# A nanobody against a cyanobacterial ferredoxin domain

An arginine stands out at this binding site, a charged side chain on strands that otherwise offer mostly nonpolar ones. It belongs to the target, a (2Fe-2S) ferredoxin domain-containing protein from Cyanophyceae.

Target sequence: MTHSDSNTPPRRRFVAICQNRSCLRSRSDQVLAAFQQHQSDTLMVAGSGCMGQCGSGPMVRVMPDGTWYCRVSPKDVPKIVTEHLENDRPVKRLLHPRFHPQFDASSFPQPPLSDQ

Starting nanobody: QVQLVESGGGLVQAGGSLRLSCTASGYAFSRSLIAWYRQAPGKERELVAAIDDENIIFYADSVKGRFTISRDNTKNTVSLQMDSLKPEDTAVYYCNAQELGNGYGPSESFWGQGTQVTVSS

Modelled complex:
């Protein structure tokens, strides 16, 4: 809900979940299904082909943020939805280290209760 | 200066096809999420389809199986092939380009002026 077109633009997100063979062996179909339960006017969800990181599956990409998550389980999906998609706090323990070196993470918002 | 130009709109009978194109100048699509939105009179603008720099594709449920989005980086163009058109597809179609982030700061977004698609029954 917006007050006008110029006040608070909607934060639209696109989430892709890798469905190639190695990610499916790690239950990425269940990860996709879990994200699909949250699909809305502001959150588009799709399965994708190979994301080039087959050894790190299940892979999840959040756009336009440019975030790469790896080793995502179905149980992680509610945390990604609540912390990242709803509150703009990426889930640091799931970040792919090659795309998101930890020393650069200082540019992300600081979560108040990070266990990592 | 960034400009997005949509083309390919027009009048078509139900069941027909149209192909929309979005071409950018002053901006390269290579690191962008490109989306088609549409807006019918009296309705809010809604997402139709999107394609990112890795060719990951998203479709609204209302167009799945009928519309196909594709990109050609050599021509800096994204296309929307619209088949099996229905009167409810009547709208102004807009191209949107959103720069993909690396996790740093907000990204820029650019809109075209739109192209009218009218589907008669």
């Amino acid at each position: 809900m917006t007050h006008s077109d110029s006040n608070t633009p909607p934060r639209r997100r696109f989430v892709a979940i890798c469905q190639n063979r190695s990610c499916l062996r790690s239950r990425s179909d269940q990860v996709l299904a879990a994200f699909q339960q949250h699909q809305s006017d502001t959150l588009m969800v799709a399965g994708s082909g190979c994301m080039g990181q087959c050894g790190s599956g299940p892979m999840v990409r959040v756009m336009p943020d440019g975030t790469w998550y790896c080793r995502v389980s179905p149980k992680d999906v509610p945390k990604i939805v609540t912390e990242h998609l709803e509150n703009d706090r990426p889930v640091k323990r799931l970040l792919h280290p090659r795309f998101h070196p930890q020393f650069d993470a200082s540019s992300f918002p600081q979560p108040p209760l990070s266990d990592q | 200066q960034v400009q997005l130009v949509e083309s390919g709109g027009g009048l078509v009978q139900a069941g027909g096809s149209l192909r929309l194109s979005c071409t950018a100048s002053g901006y390269a699509f290579s690191r962008s999420l490109i989306a088609w939105y549409r807006q019918a009179p009296g309705k809010e603008r809604e997402l139709v389809a999107a394609i990112d720099d890795e060719n990951i594709i998203f479709y609204a449920d209302s167009v799945k199986g009928r519309f196909t989005i594709s990109r050609d980086n050599t021509k800096n163009t994204v296309s929307l092939q619209m088949d099996s058109l229905k009167p409810e597809d009547t709208a102004v179609y807009y191209c949107n380009a959103q720069e993909l982030g690396n996790g740093y700061g907000p990204s820029e977004s650019f809109w075209g002026q739109g192209t009218q698609v009218t589907v008669s029954s």

Every structure and effect described here comes from computational prediction rather than measurement. Numbering is sequential along each chain, not an antibody scheme, and residues are the binder's unless marked as the target's. Each mutant is made from, and compared with, the best design so far, called the parent sequence.

## The CDR2 face and the CDR3 backbone

At the start, Ile56 and Phe58 of CDR2 lie against the target's strands, while Asp52 and Asp53 form salt bridges with target Arg61. In CDR3, Gly101 and Gly103 make backbone hydrogen bonds to target Pro64 and Asp65, respectively.

The mutant p.Asp52Glu + p.Asp53Leu + p.Ile56Arg + p.Gly103Pro is predicted to be a severely compromised binder. It has no reliable pose, so its contacts are unknown. Leucine removes a charge beside target Arg61, arginine brings one to target Ala16 and Met51, and proline constrains a hydrogen-bonded backbone. Any of these could contribute.

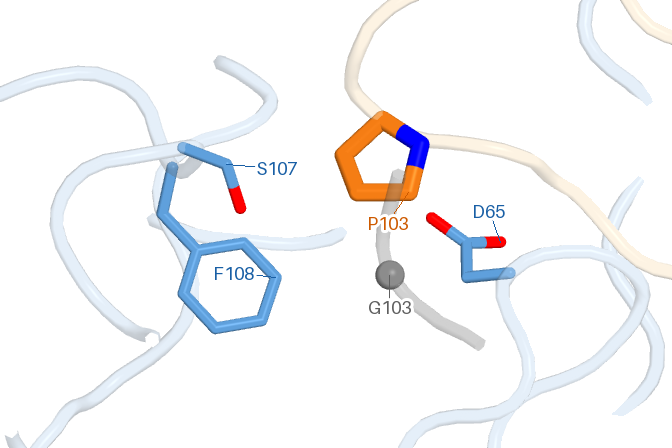
The p.Gly103Pro edit laid onto the parent's pose near target Asp65, Ser107 and Phe108, with the old residue gray, the new one orange and the target's residues blue. In every panel, a dashed line is a polar contact in that particular model; some don't hold up in repeat predictions, and the text doesn't count them.

For p.Asp52Glu + p.Asp53Gln + p.Ile57Ser + p.Gly103Ala, the predicted consequence for complex formation is no real difference. Glu52 keeps the salt bridge to target Arg61, which Gln53 only grazes, and position 57 stays peripheral. Ala103 trades the bond to target Asp65 for a backbone bond to target Thr67 and contact with target Phe103. The acid at 52 may be enough when its neighbour stays polar.

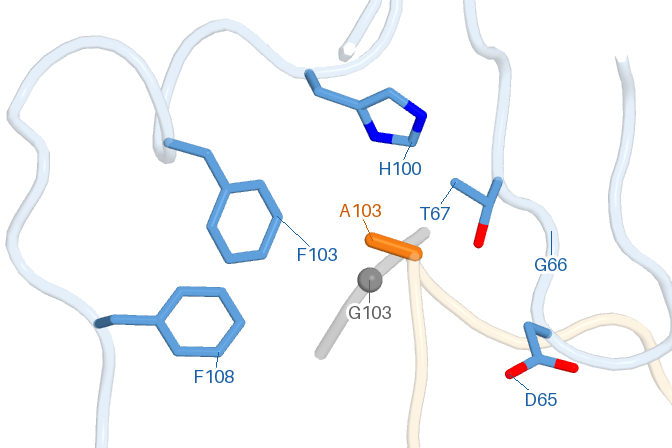
The p.Gly103Ala edit with target Asp65, Thr67 and Phe103.

With p.Leu33Phe, the modelled complex seems about as tightly bound. This CDR1 position still rests on target Phe14, and the larger ring also reaches target Met63. The nonpolar patch apparently has room for an aromatic group, though the added contact brings no clear benefit.

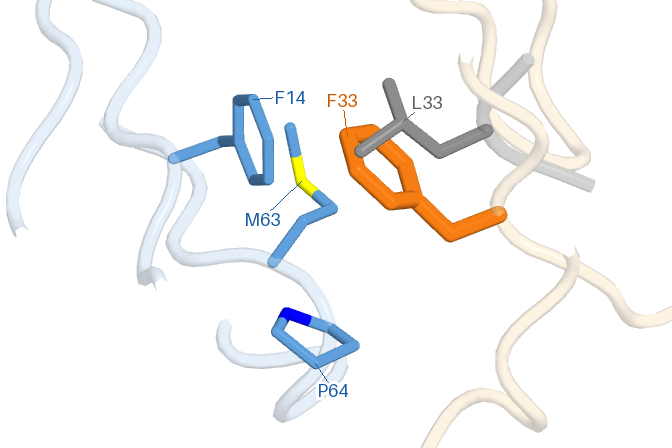
The p.Leu33Phe edit with target Phe14, Met63 and Pro64.

## Around the target's Pro64 loop

Judged against the parent sequence, p.Ala50Leu + p.Glu99Ala + p.Leu100Pro + p.Gly101Pro diminishes predicted binding. Positions 50 and 99 keep their contacts, but Pro100 largely gives up leucine's packing against target Met63 and Pro64. Pro101 leans on target Asp65, the backbone bonds from 101 and 103 disappear, and the binder shifts. New contacts, including a bond from Gln98 to target Arg12, do not compensate. Proline is rigid and lacks an amide hydrogen, so the pair may distort the loop.

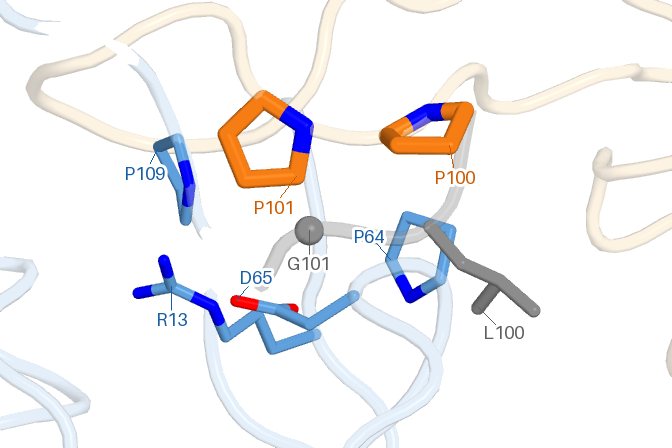
The p.Leu100Pro and p.Gly101Pro edits with target Arg13, Pro64 and Asp65, the old binder laid onto the new pose.

The mutant p.Gly101Lys behaves in prediction as a severely compromised binder. Glycine bonds to the backbone of target Pro64, whereas the lysine mutant cannot be placed with confidence. Such a close approach of main chains probably needs glycine's small size or its unusual backbone angles.

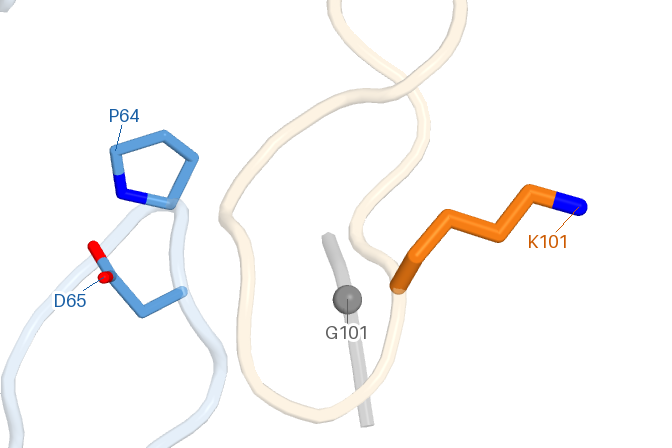
The p.Gly101Lys edit laid onto the parent's pose beside target Pro64 and Asp65.

The edit p.Gln98Asn makes essentially no difference to computed complex formation. Both amides sit against target Pro64, so this contact does not appear to need glutamine's extra length.

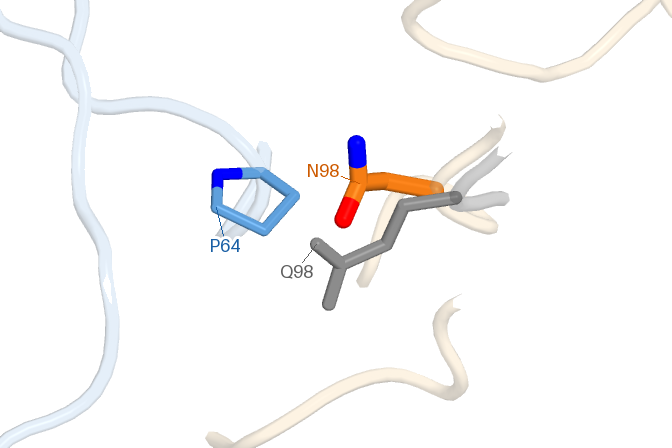
The p.Gln98Asn edit beside target Pro64.

With p.Asn102His, the complex is expected to be about as tightly bound. Asparagine only brushes target Asp65 and His100, while histidine makes a main-chain hydrogen bond with target Asp65. An added bond in a model need not improve the interface as a whole.

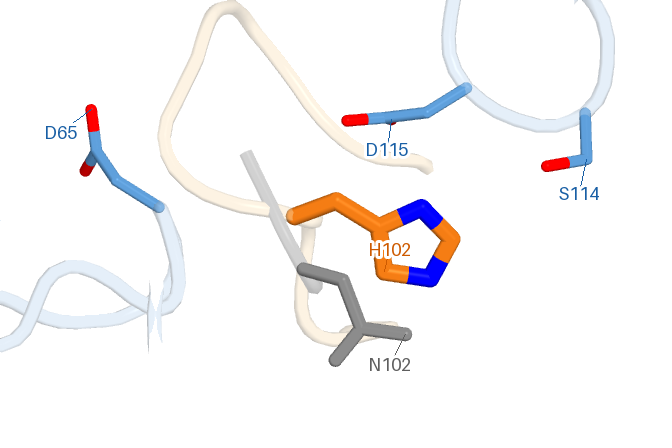
The p.Asn102His edit with target Asp65, Ser114 and Asp115.

## The nonpolar strands and their borders

Relative to the parent sequence, p.Ile56Gly + p.Phe58Trp + p.Gly101His + p.Asn102Tyr greatly diminishes predicted binding. No trustworthy pose emerges. Glycine removes the side chain covering target Ala16, Ser48 and Met51, and tryptophan may not fit phenylalanine's seat among target Phe14, Met44 and Met63. Losing Gly101 could also be enough, as the lysine mutant suggests.

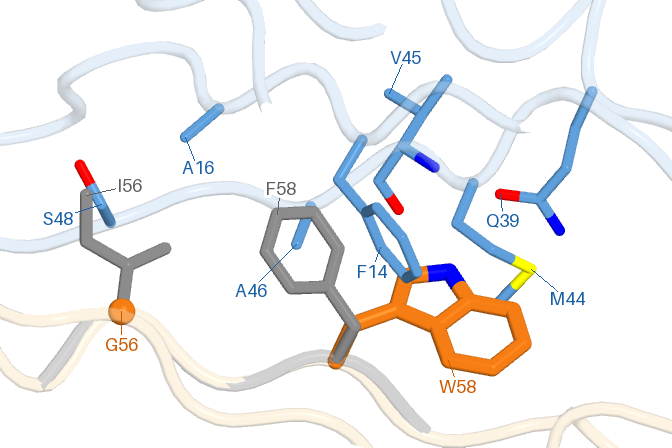
The p.Ile56Gly and p.Phe58Trp edits laid onto the parent's pose, with target Phe14, Ala16, Met44 and Ser48.

The mutant p.Asp53Gln + p.Glu99Leu + p.Gly103Thr + p.Ser107Trp is predicted to bind on a par with the parent sequence. Gln53 again forgoes the salt bridge, and Leu99 stays marginal. In a shifted pose, Thr103 swaps its backbone bond for packing against target Asp65 and Pro90, and Trp107 spreads across target Arg11, Arg13 and Pro64. The new packing may offset the lost polar contacts.

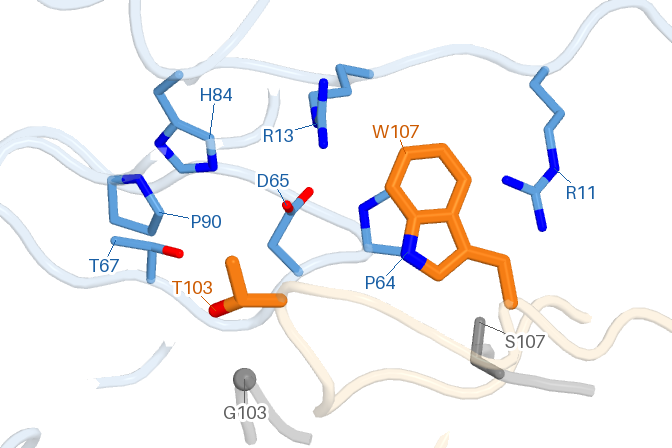
The p.Gly103Thr and p.Ser107Trp edits with target Arg11, Arg13, Pro64, Asp65 and Pro90.

For p.Ala28Thr + p.Leu33Phe + p.Ile34Val + p.Gln98Asn, the computed consequence is a gain in complex formation, and this mutant replaces the starting design as the parent sequence. Phe33 spans target Phe14, Met63 and Pro64, Asn98 stays on target Pro64, and Asn102 gains a backbone bond to target His100. Positions 28 and 34 make no lasting contact before or after. The edits at 33 and 98 are each neutral alone, so cooperation or an indirect effect on loop shape is plausible, and no single edit earns the credit.

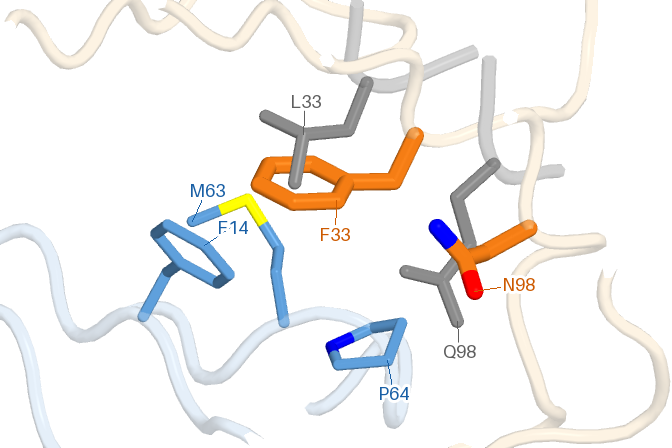
The p.Leu33Phe and p.Gln98Asn edits with target Phe14, Met63 and Pro64.

With p.Phe33Val + p.Asp52Glu + p.Phe58Tyr + p.Pro106Leu, the modelled complex seems far more loosely bound. Its pose is too uncertain to read. Valine shortens the reach toward target Met63 and Pro64, tyrosine adds a hydroxyl in nonpolar surroundings, and leucine replaces a proline lying against target Arg11 and Asp65. Glu52, tolerated in an earlier combination, is a less likely cause.

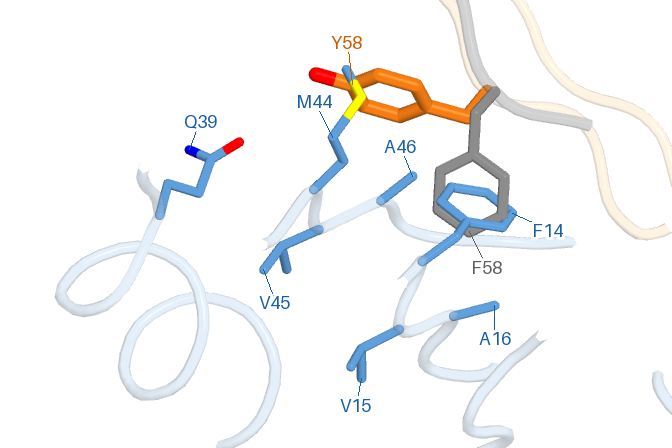
The p.Phe58Tyr edit with target Phe14, Ala16, Gln39 and Met44.

## Target Arg61 and the length of CDR3

Judged against the parent sequence, p.Asp53Val sharply reduces predicted binding. The salt bridge from 53 to target Arg61 goes, Glu54 leaves target Trp68, and Leu100 and Gly101 lose their hold on target Pro64. Since mutants carrying Gln53 tolerate losing the same bridge, charge alone is an incomplete explanation. A branched, nonpolar side chain may be a poor neighbour for the arginine.

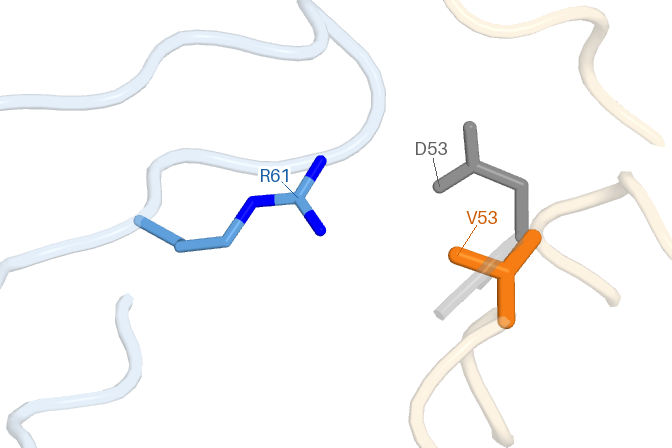
The p.Asp53Val edit beside target Arg61.

The mutant p.Glu99Ser + p.Leu100Thr + p.Gly101Asn + p.Pro106Glu is modelled as a compromised binder. Ser99 remains peripheral, and Thr100 meets target Gly66 instead of Pro64. The backbone bonds from 101 to target Pro64 and Asp65 are lost, as is that from Gly103 to target Thr67. Glu106 gains a salt bridge to target Arg11, apparently too little to repay the disturbed backbone pairing.

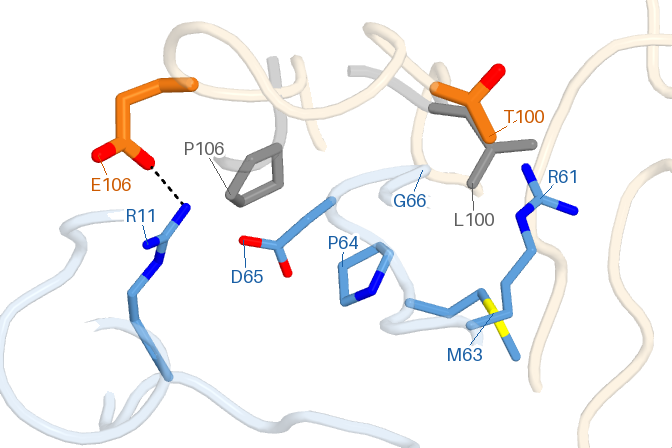
The p.Leu100Thr and p.Pro106Glu edits with target Arg11, Pro64, Asp65 and Gly66.

The edit p.Ser109Glu brings a predicted gain in complex formation and joins the parent sequence. Neither serine nor glutamate makes persistent contact with the target, although Tyr104 now settles against target Leu95. The effect may be indirect, and the contacts do not establish its cause.

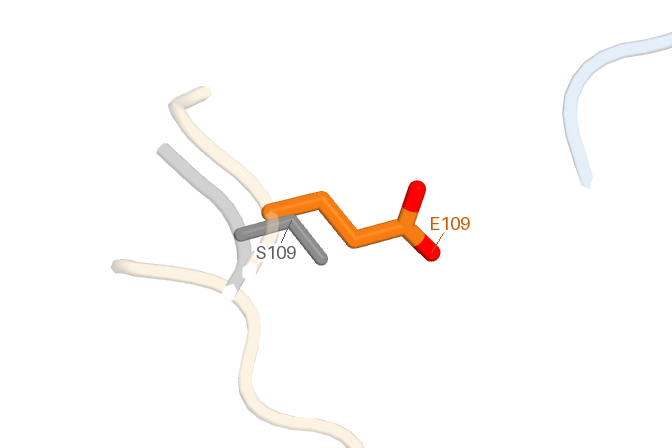
The p.Ser109Glu edit, with no target residue near enough to draw.

With p.Arg31Val + p.Leu100His + p.Tyr104Arg + p.Ser107Asn, the predicted complex seems much more loosely bound. Val31 removes a positive charge near target Arg61, and the binder's His100 hydrogen-bonds to that arginine, both seemingly helpful. However, position 100 leaves target Pro64, and Arg104 exchanges target Leu95 for target Phe103, while 107 stays marginal. Hydrogen bonds from Tyr37, Asn102 and Gly103 also vanish. The nonpolar side chains at 100 and 104 may help hold CDR3 in place.

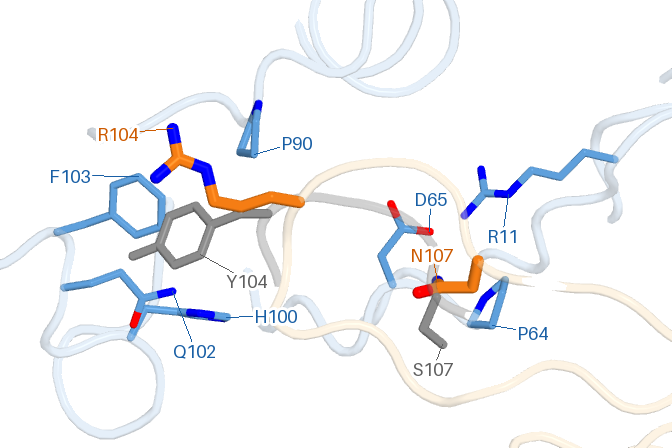
The p.Tyr104Arg and p.Ser107Asn edits with target Arg11, Pro64, Pro90 and Phe103.

## The CDR2 turn and the CDR3 flanks

Compared with the parent sequence, p.Glu54Ile improves predicted binding and is carried forward. Glutamate lies against target Trp68, and isoleucine keeps that contact while adding target Met51. A hydrocarbon side chain probably suits these neighbours better than a carboxylate, which is costly to remove from water. The gain comes despite a lost hydrogen bond between Tyr37 and target Arg12.

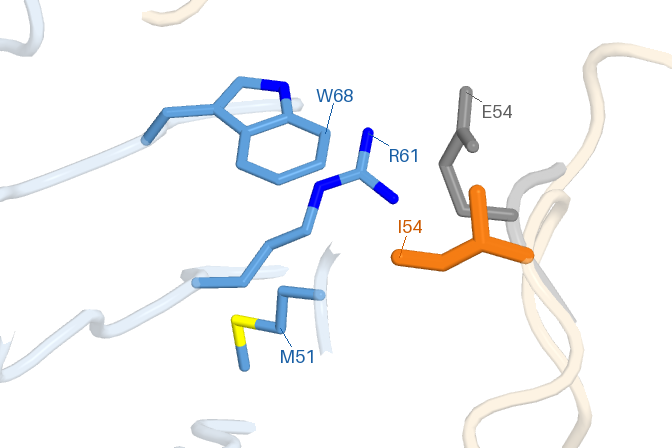
The p.Glu54Ile edit with target Met51, Arg61 and Trp68.

The mutant p.Asn98Leu + p.Leu100Asp + p.Gly105Thr + p.Pro106Leu is expected to be a severely compromised binder. Contacts at 98 and 105 change little, and Leu106 reaches target Arg11. Asp100 gives up the packing on target Pro64, and Gly101 loses its bond to that proline. An acid placed close to target Asp65 may push the loop away, though this edit is not tested alone.

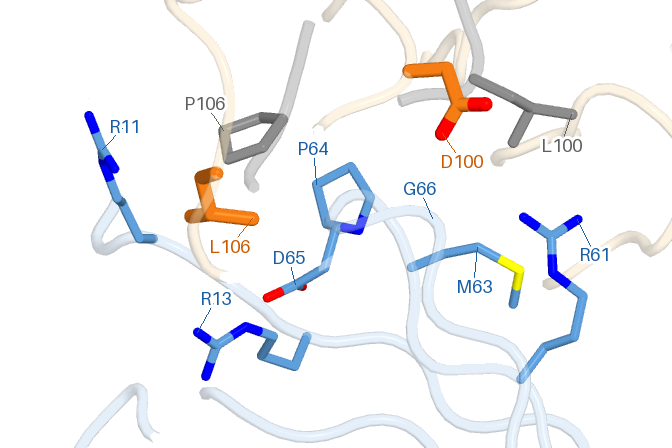
The p.Leu100Asp and p.Pro106Leu edits with target Arg11, Pro64, Asp65 and Gly66.

For p.Asn55Arg, predicted complex formation is essentially unchanged, and the parent sequence stays as it is. Neither side chain engages the target steadily, even though both adjacent isoleucines do.

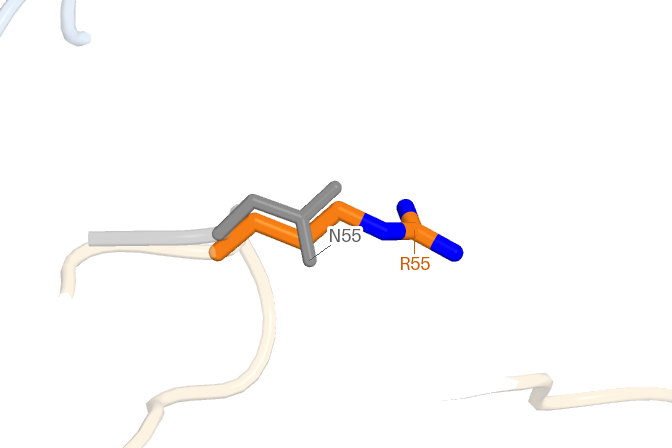
The p.Asn55Arg edit, with no target residue close enough to show.

## The whole interface

The best design carries p.Ala28Thr + p.Leu33Phe + p.Ile34Val + p.Glu54Ile + p.Gln98Asn + p.Ser109Glu. Its interface is confidently modelled, and it is predicted to bind far better than the starting nanobody.

Final sequence: QVQLVESGGGLVQAGGSLRLSCTASGYTFSRSFVAWYRQAPGKERELVAAIDDINIIFYADSVKGRFTISRDNTKNTVSLQMDSLKPEDTAVYYCNANELGNGYGPSEEFWGQGTQVTVSS

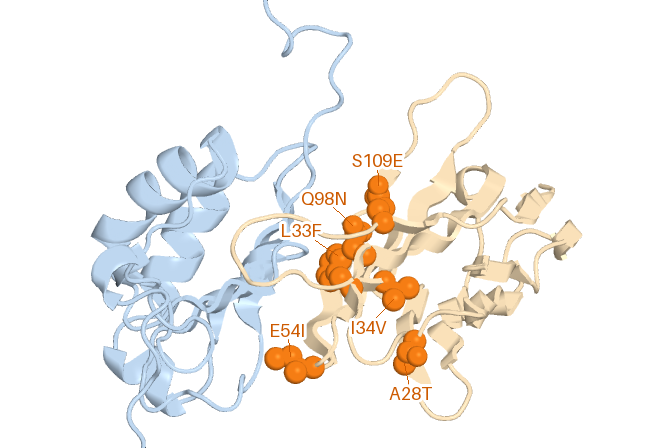
The final complex, with the target pale blue, the binder pale orange and side chains that differ from the start as orange spheres.

The predictions favor nonpolar cover over the target's strands. Phe58 sits centrally, Phe33, Leu47 and Ala50 surround target Phe14, and Ile54 and Ile56 meet target Met51. Among these, only Ile54 has a benefit shown by a single edit. Beside target Arg61, they favor an acid at 52 and a polar residue at 53, either aspartate or, in the combinations tried, glutamine.

In CDR3, they favor Gly101 for backbone pairing with target Pro64 and Asp65, supported by Leu100 on target Pro64 and Tyr104 on target Pro90 and Leu95. Glutamate is preferred to serine at 109 for reasons that remain unclear.

The clearest things to avoid are lysine at 101 and valine at 53. Every other replacement of Gly101, and every replacement of Ile56, Phe58 or Leu100, also accompanies a predicted loss, though always alongside other edits. New side-chain contacts are best sought without disturbing this packing or the backbone pairing at Gly101.